Student: A tyrosine in one of the target's loops has binder side chains from two helices gathered around it. The target is a PglD N-terminal domain-containing protein from the Bacteroidota/Chlorobiota group.

Its sequence is: MDKLFIVGAGSVGGHIASNWEGYSKGQKLWGFLDDDSSKHGKEFCGYPVLGGLDFLKNYPGSKLIIGIAFSQIKSKIITRLNNIGNFIFPAIISKNAWISNGVNIAEGTIIYPGTAVNYGCEIGSFVVINMNCALGHDVIIGDYTSLAPGVNLGGHTNIGIGVEMGIGTSTKQTIRIEDFAIVGGQAMVIEDIPAYSKSAGVPAKLLLRHEIKKIYPNLKYNTF

The starting design, a 64-residue helical minibinder, is: MLTQEQKFRLADALEEAEDEEELVEFFTEFAKEVREEGDEEAFAFFMEVARMLFDEETIEEILS

Modelled complex:
Amino acid sequence: MDKLFIVGAGSVGGHIASNWEGYSKGQKLWGFLDDDSSKHGKEFCGYPVLGGLDFLKNYPGSKLIIGIAFSQIKSKIITRLNNIGNFIFPAIISKNAWISNGVNIAEGTIIYPGTAVNYGCEIGSFVVINMNCALGHDVIIGDYTSLAPGVNLGGHTNIGIGVEMGIGTSTKQTIRIEDFAIVGGQAMVIEDIPAYSKSAGVPAKLLLRHEIKKIYPNLKYNTF
Amino acid sequence: MLTQEQKFRLADALEEAEDEEELVEFFTEFAKEVREEGDEEAFAFFMEVARMLFDEETIEEILS
């Protein structure tokens, strides 16, 4: 019998575990794996934290849910897992999400309740789509991208790899948001957004780091 | 075009750098790597990213 674990005893993993009946399709959730040793042997959201990732050396071929939204952490964990063994990363879709016929959803992706995905969408691997998002027709979502609650994407919008769309962000139709862009919450995107950039506001505007630093000279780089 | 490995390394640098000196050092070495590969589109893309982060004086340092 295949074992099923959640990697990451945090907010995404806790949501899935707390609401497991809405995701399970009859599968048993065995527990969490988290490298924070202070969590080991405790329960989180009704399930035990069984150990760190090295626990999986004893469970080759297990199914894993990557309960982590941040793309760079996710990528590092998946690389480490592939060095441990050959695991299966099922797409985990809430029974309360509405998914049109003909939508393609790749491995490891998590879709929360209340989200609606229209026809023609292509959703990449290890994407997290939080509550109450609306994806217009023919939307493309690149691998590792995270959509916070209430994100609304106009039809034909193309979201790259590792993008972070903040809570309540919207786009008009036919927008391209390039790899690793970050869009601040409540932004209304009316122009394409370049890779590795940050944008915010209504309408969304680029936040050029060196200009922001003149105003806030003590701003840390990783906060940008 | 940057490789997927290069894309993630660039994203990691932007997230993990503790100060401007560390980030400039990464960009200087990354610029050399991308330039040596000879892919003009990848280099133009990298420079677009750099211009959102650094002023012109710092860009000149990165390319020197």

Tutor: That is the target's Tyr196. All structures here are predicted, and every verdict on binding is computed from them, not measured. Each trial alters the parent sequence, meaning the best design so far.

Student: The first trial makes D19E and F54Y in the binder's loops. Asp19 has no steady partner, and Phe54 grazes the target's Arg209 and His210. What happens?

Tutor: The pair is predicted to be neutral, so the parent sequence stays. Both changes are conservative, and neither alters these sparse contacts.

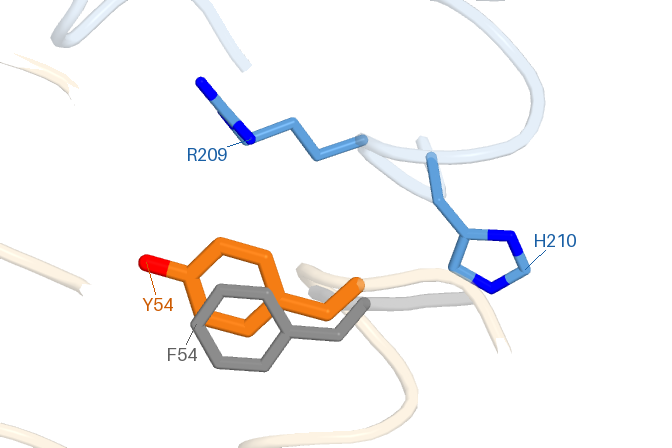
F54Y beside target Arg209 and His210, with the old side chain gray, the new one orange and target residues blue. Each close-up shows one of several predicted models, with close polar atoms joined by dashes; the text counts only contacts that most of the models share.

Student: What about E16D, F43M and L53Q? Glu16 forms a salt bridge with target Lys76, Phe43 has no lasting target contact, and Leu53 rests against target Arg209.

Tutor: This design is more likely to bind, by the model, and becomes the parent sequence. The salt bridge goes, but Gln53 stays against Arg209 and hydrogen-bonds to the target backbone at Tyr196 and His210. Those bonds may explain the gain, though no change is isolated.

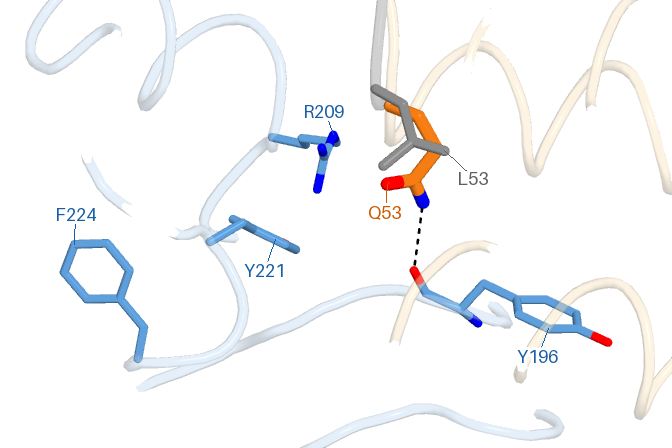
L53Q with target Tyr196, Arg209, Tyr221 and Phe224.

Student: Binder Val49 leans on target Tyr196. How does V49W fare?

Tutor: It is predicted to be strongly deleterious and is dropped. No reliable binding arrangement emerges, perhaps because tryptophan is too bulky for the space beside the tyrosine.

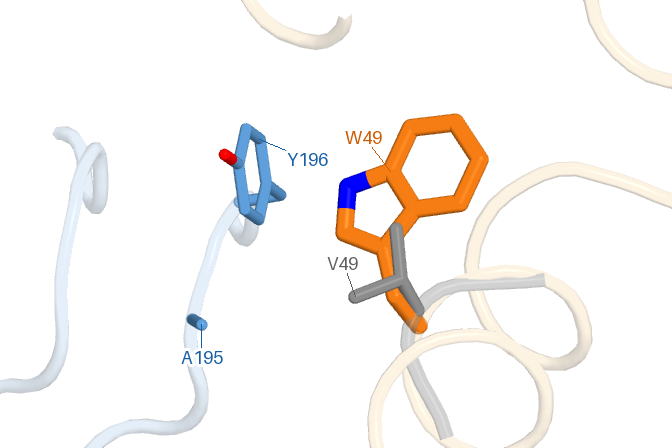
V49W with target Ala195 and Tyr196.

Student: And L14I with M52V? Leu14 touches target Tyr196, while Met52 lies against target Pro194, Ser197 and Leu208 and shares a backbone hydrogen bond with Arg209.

Tutor: Together they are predicted to be beneficial, and both are kept. The packing survives, Ile14 adds a backbone hydrogen bond to target Asn222, and binder Ala11 reaches Tyr196, although backbone bonds to target Arg209 and His210 disappear. The branched replacements may let the helices settle more snugly.

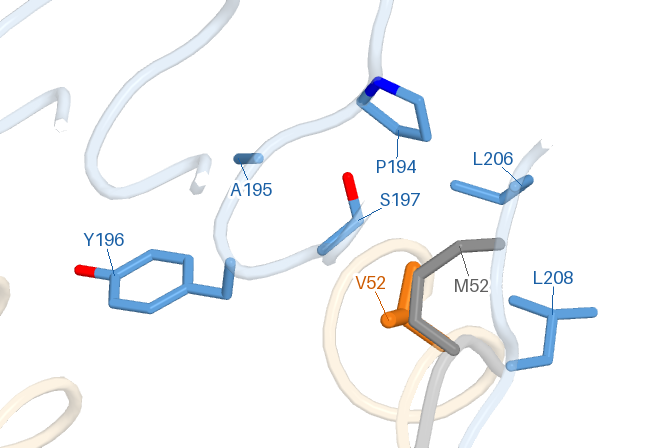
M52V with target Pro194, Ser197, Leu208 and their neighbours.

Student: Binder Lys7 forms a salt bridge with target Asp179 and a backbone hydrogen bond with Tyr196. What does K7L do?

Tutor: By the model, the variant is less likely to bind, so Lys7 stays. The binder sits differently, with Leu7 against target Ile73 and Lys76. The lost charge pair probably helps set its orientation.

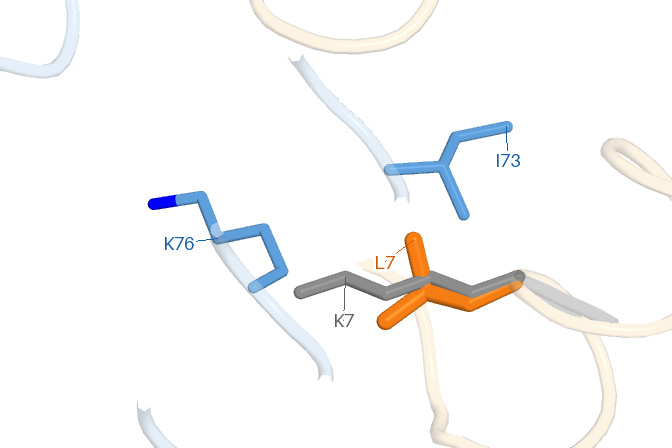
K7L near target Ile73 and Lys76, with the old binder laid onto the new pose.

Student: Binder Phe8 nestles among target Ser71, Gln72, Ser75, Tyr144 and Phe180. What about F8V?

Tutor: That design is far less likely to bind, by the model, and is set aside. Val8 only brushes Ser75 and Phe180, and binder Asp12 loses a hydrogen bond to Gln72. Valine seems too small to fill this pocket.

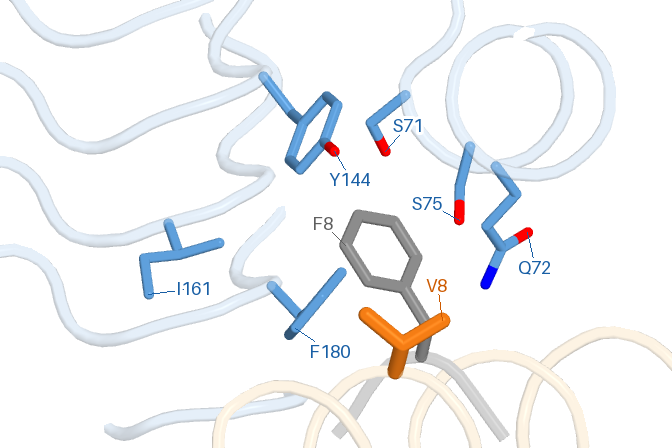
F8V among target Ser71, Gln72, Ser75, Tyr144, Ile161 and Phe180.

Student: Binder Gln4 just skims target Asp143, Tyr144 and Ile161. How does Q4L turn out?

Tutor: It is predicted to be beneficial and joins the parent sequence. Leu4 settles against Ile161, and covering that hydrophobic side chain plausibly outweighs a lost salt bridge between binder Glu20 and target Arg209.

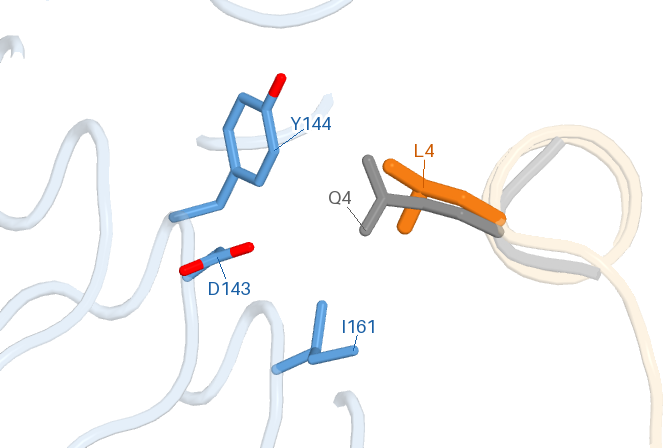
Q4L with target Asp143, Tyr144 and Ile161.

Student: Now K7N with Q53R. Lys7 pairs with target Asp179, and Gln53 hydrogen-bonds to target Arg209 and the Tyr196 backbone. What follows?

Tutor: The combination is predicted to be deleterious, and neither is kept. The binder shifts, with Asn7 on target Ile73 and Arg53 forming a salt bridge to target Glu164. Both trials that remove Lys7 alter the pose, suggesting an anchoring role, though Arg53 may contribute here.

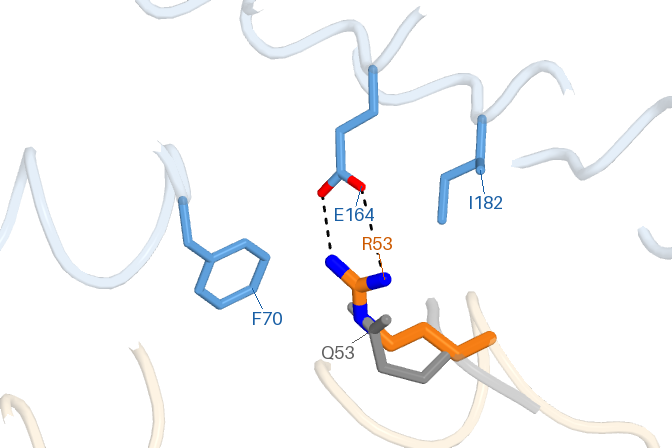
Q53R near target Phe70, Glu164 and Ile182, with the old binder laid onto the new pose.

Student: Asp55, in a binder loop, touches target His210. What about D55N?

Tutor: By the model, binding is about as likely as before, so the parent sequence stands. Asn55 makes the same contact, which apparently needs no negative charge.

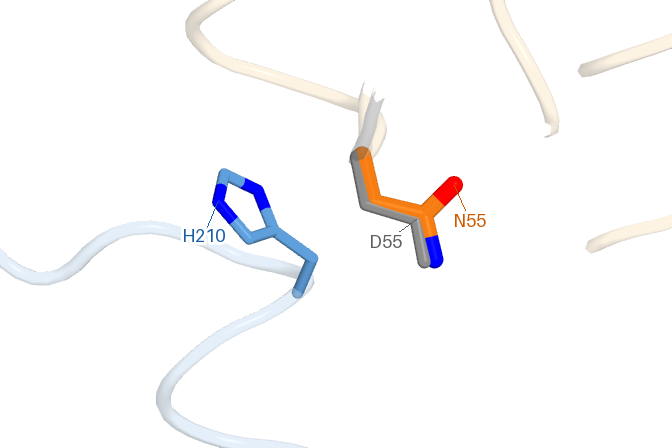
D55N beside target His210.

Student: The next trial combines F8Y, L23E and V52L. Phe8 occupies its pocket, Leu23 meets target Arg209, and Val52 meets target Pro194 and Ser197. What is the result?

Tutor: The set is predicted to be strongly deleterious and is discarded. Glu23 gains a salt bridge to Arg209, but Tyr8 loses target Ser71 and Gln72, Leu52 loses Pro194, and hydrogen bonds to target Asn222 and Tyr196 vanish. Any of the three changes could be responsible.

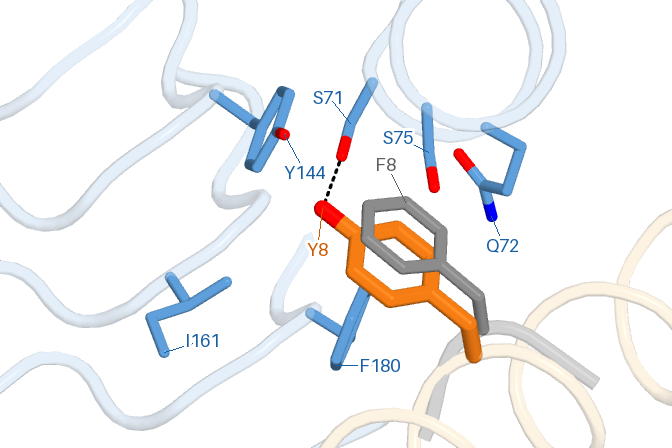
F8Y among target Ser71, Gln72, Ser75, Tyr144, Ile161 and Phe180.

Student: And F8Y with Q53L, replacing the pocket phenylalanine and the glutamine bonded to target Tyr196 and Arg209?

Tutor: This variant is much less likely to bind, by the model, and is not kept. Tyr8 hydrogen-bonds to target Ser71, while Leu53 rests on Arg209 without glutamine's side-chain bonds. Either the added hydroxyl or those missing bonds could be costly.

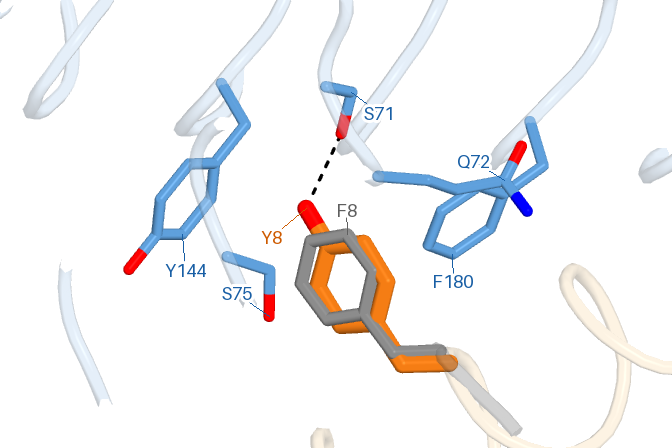
F8Y with target Ser71, Gln72, Ser75, Tyr144 and Phe180.

Student: What if F8Y comes with D55S, replacing the aspartate that touches target His210?

Tutor: That is also predicted to be strongly deleterious, leaving the parent sequence unchanged. Tyr8 keeps the pocket contacts, Ser55 lets go of His210, and binder Gln53 loses its bond to target Arg209. F8Y is never tried alone, but it is common to three large setbacks. The pocket may tolerate a hydroxyl poorly, though the contacts don't show why.

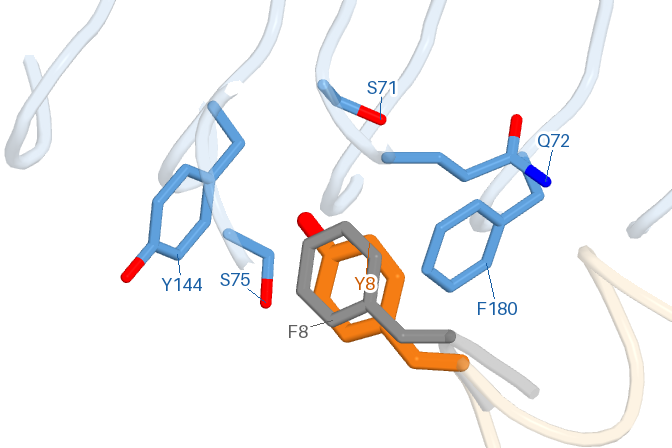
F8Y surrounded by target Ser71, Gln72, Ser75, Tyr144 and Phe180.

Student: Binder Asp12 has a salt bridge to target Lys76. How does D12Q do?

Tutor: It is predicted to be neutral and is not carried forward. Gln12 lies against target Gln72 instead, so that salt bridge looks replaceable.

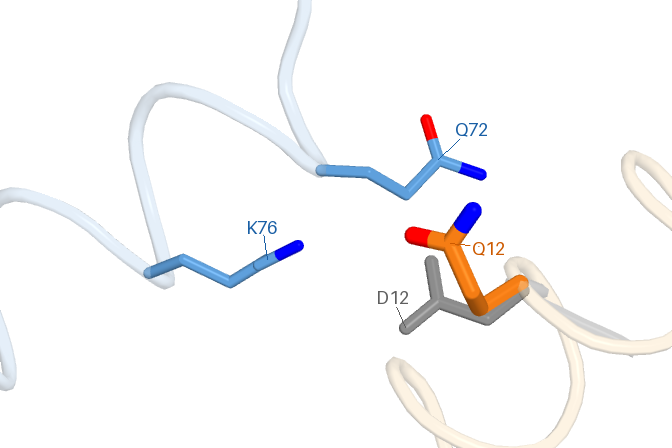
D12Q with target Gln72 and Lys76.

Student: What about E18D and V49A? Glu18 sits in a loop without a steady target partner, and Val49 touches target Tyr196.

Tutor: The design is about equally likely to bind, by the model, so the parent sequence remains. Asp18 grazes target Lys220, and Ala49 still reaches Tyr196. Position 49 seems to accept a smaller side chain more readily than a much larger one.

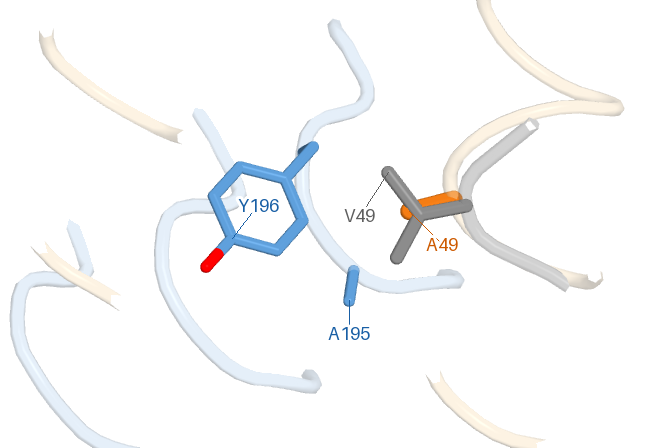
V49A with target Ala195 and Tyr196.

Student: Binder Leu10 also lies against target Tyr196. What does L10R do?

Tutor: The change is predicted to be strongly deleterious and is rejected. Arg10 still touches the tyrosine, but binder Phe45 loses it, and Ile14 loses its bond to target Asn222. A charge probably disrupts this hydrophobic cluster, despite new contacts elsewhere.

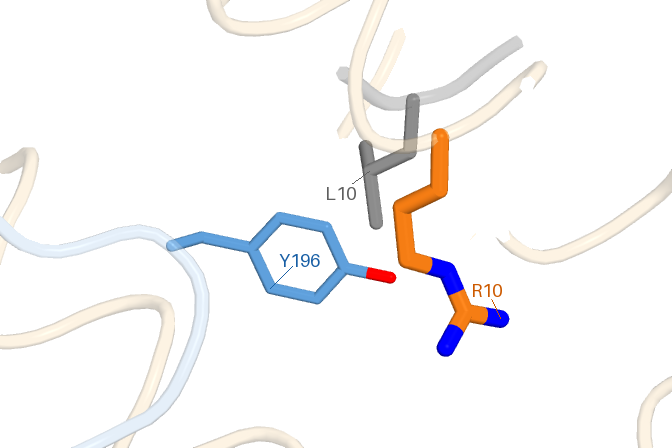
L10R beside target Tyr196.

Student: And E15P with V49T? Glu15 has a backbone hydrogen bond to target Asn222, and Val49 is on Tyr196.

Tutor: By the model, this design is less likely to bind, so neither is kept. Pro15 makes a backbone bond to target Arg209 instead, and Thr49 still touches Tyr196, but binder Ala11 no longer does. Proline may distort the first helix, or threonine may be too polar for the cluster.

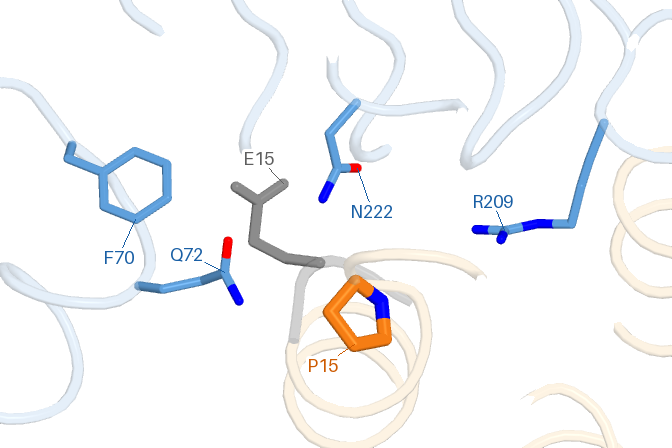
E15P with target Phe70, Gln72, Arg209 and Asn222.

Student: Which design is best overall?

Tutor: The one carrying Q4L, L14I, E16D, F43M, M52V and L53Q. By the model, it is far more likely to bind than the starting design, and its interface is predicted with confidence.

Its sequence is: MLTLEQKFRLADAIEDAEDEEELVEFFTEFAKEVREEGDEEAMAFFMEVARVQFDEETIEEILS

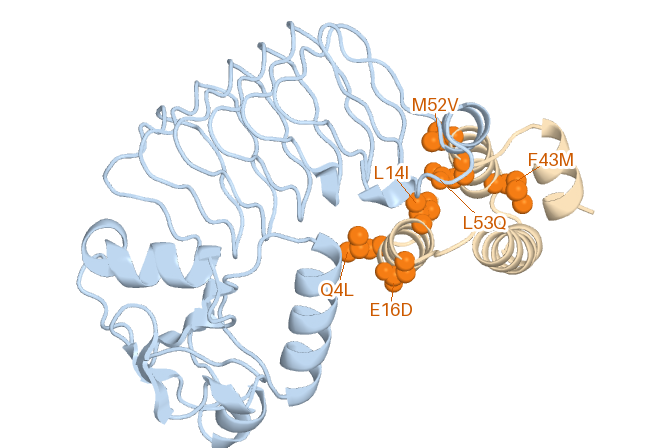
The whole final complex, with the target pale blue, the binder pale orange and side chains that differ from the start as orange spheres.

Student: So what does this target want from a binder?

Tutor: The predictions favor a hydrophobic cradle for target Tyr196, built from binder Leu10, Ala11, Ile14, Phe45 and a small residue at 49. Along the binder's first helix, they favor Phe8 in the pocket by target Tyr144 and Phe180, Leu4 against target Ile161, and a positive Lys7 opposite target Asp179. On the third helix, they lean toward compact Val52 and hydrogen-bonding Gln53, though each arrives alongside other changes.

Binder positions 12, 18, 19, 54 and 55 appear to tolerate mild substitutions. The predictions argue against removing Lys7, putting valine or probably tyrosine at 8, placing arginine at 10, or crowding Tyr196 with a bulky side chain at 49.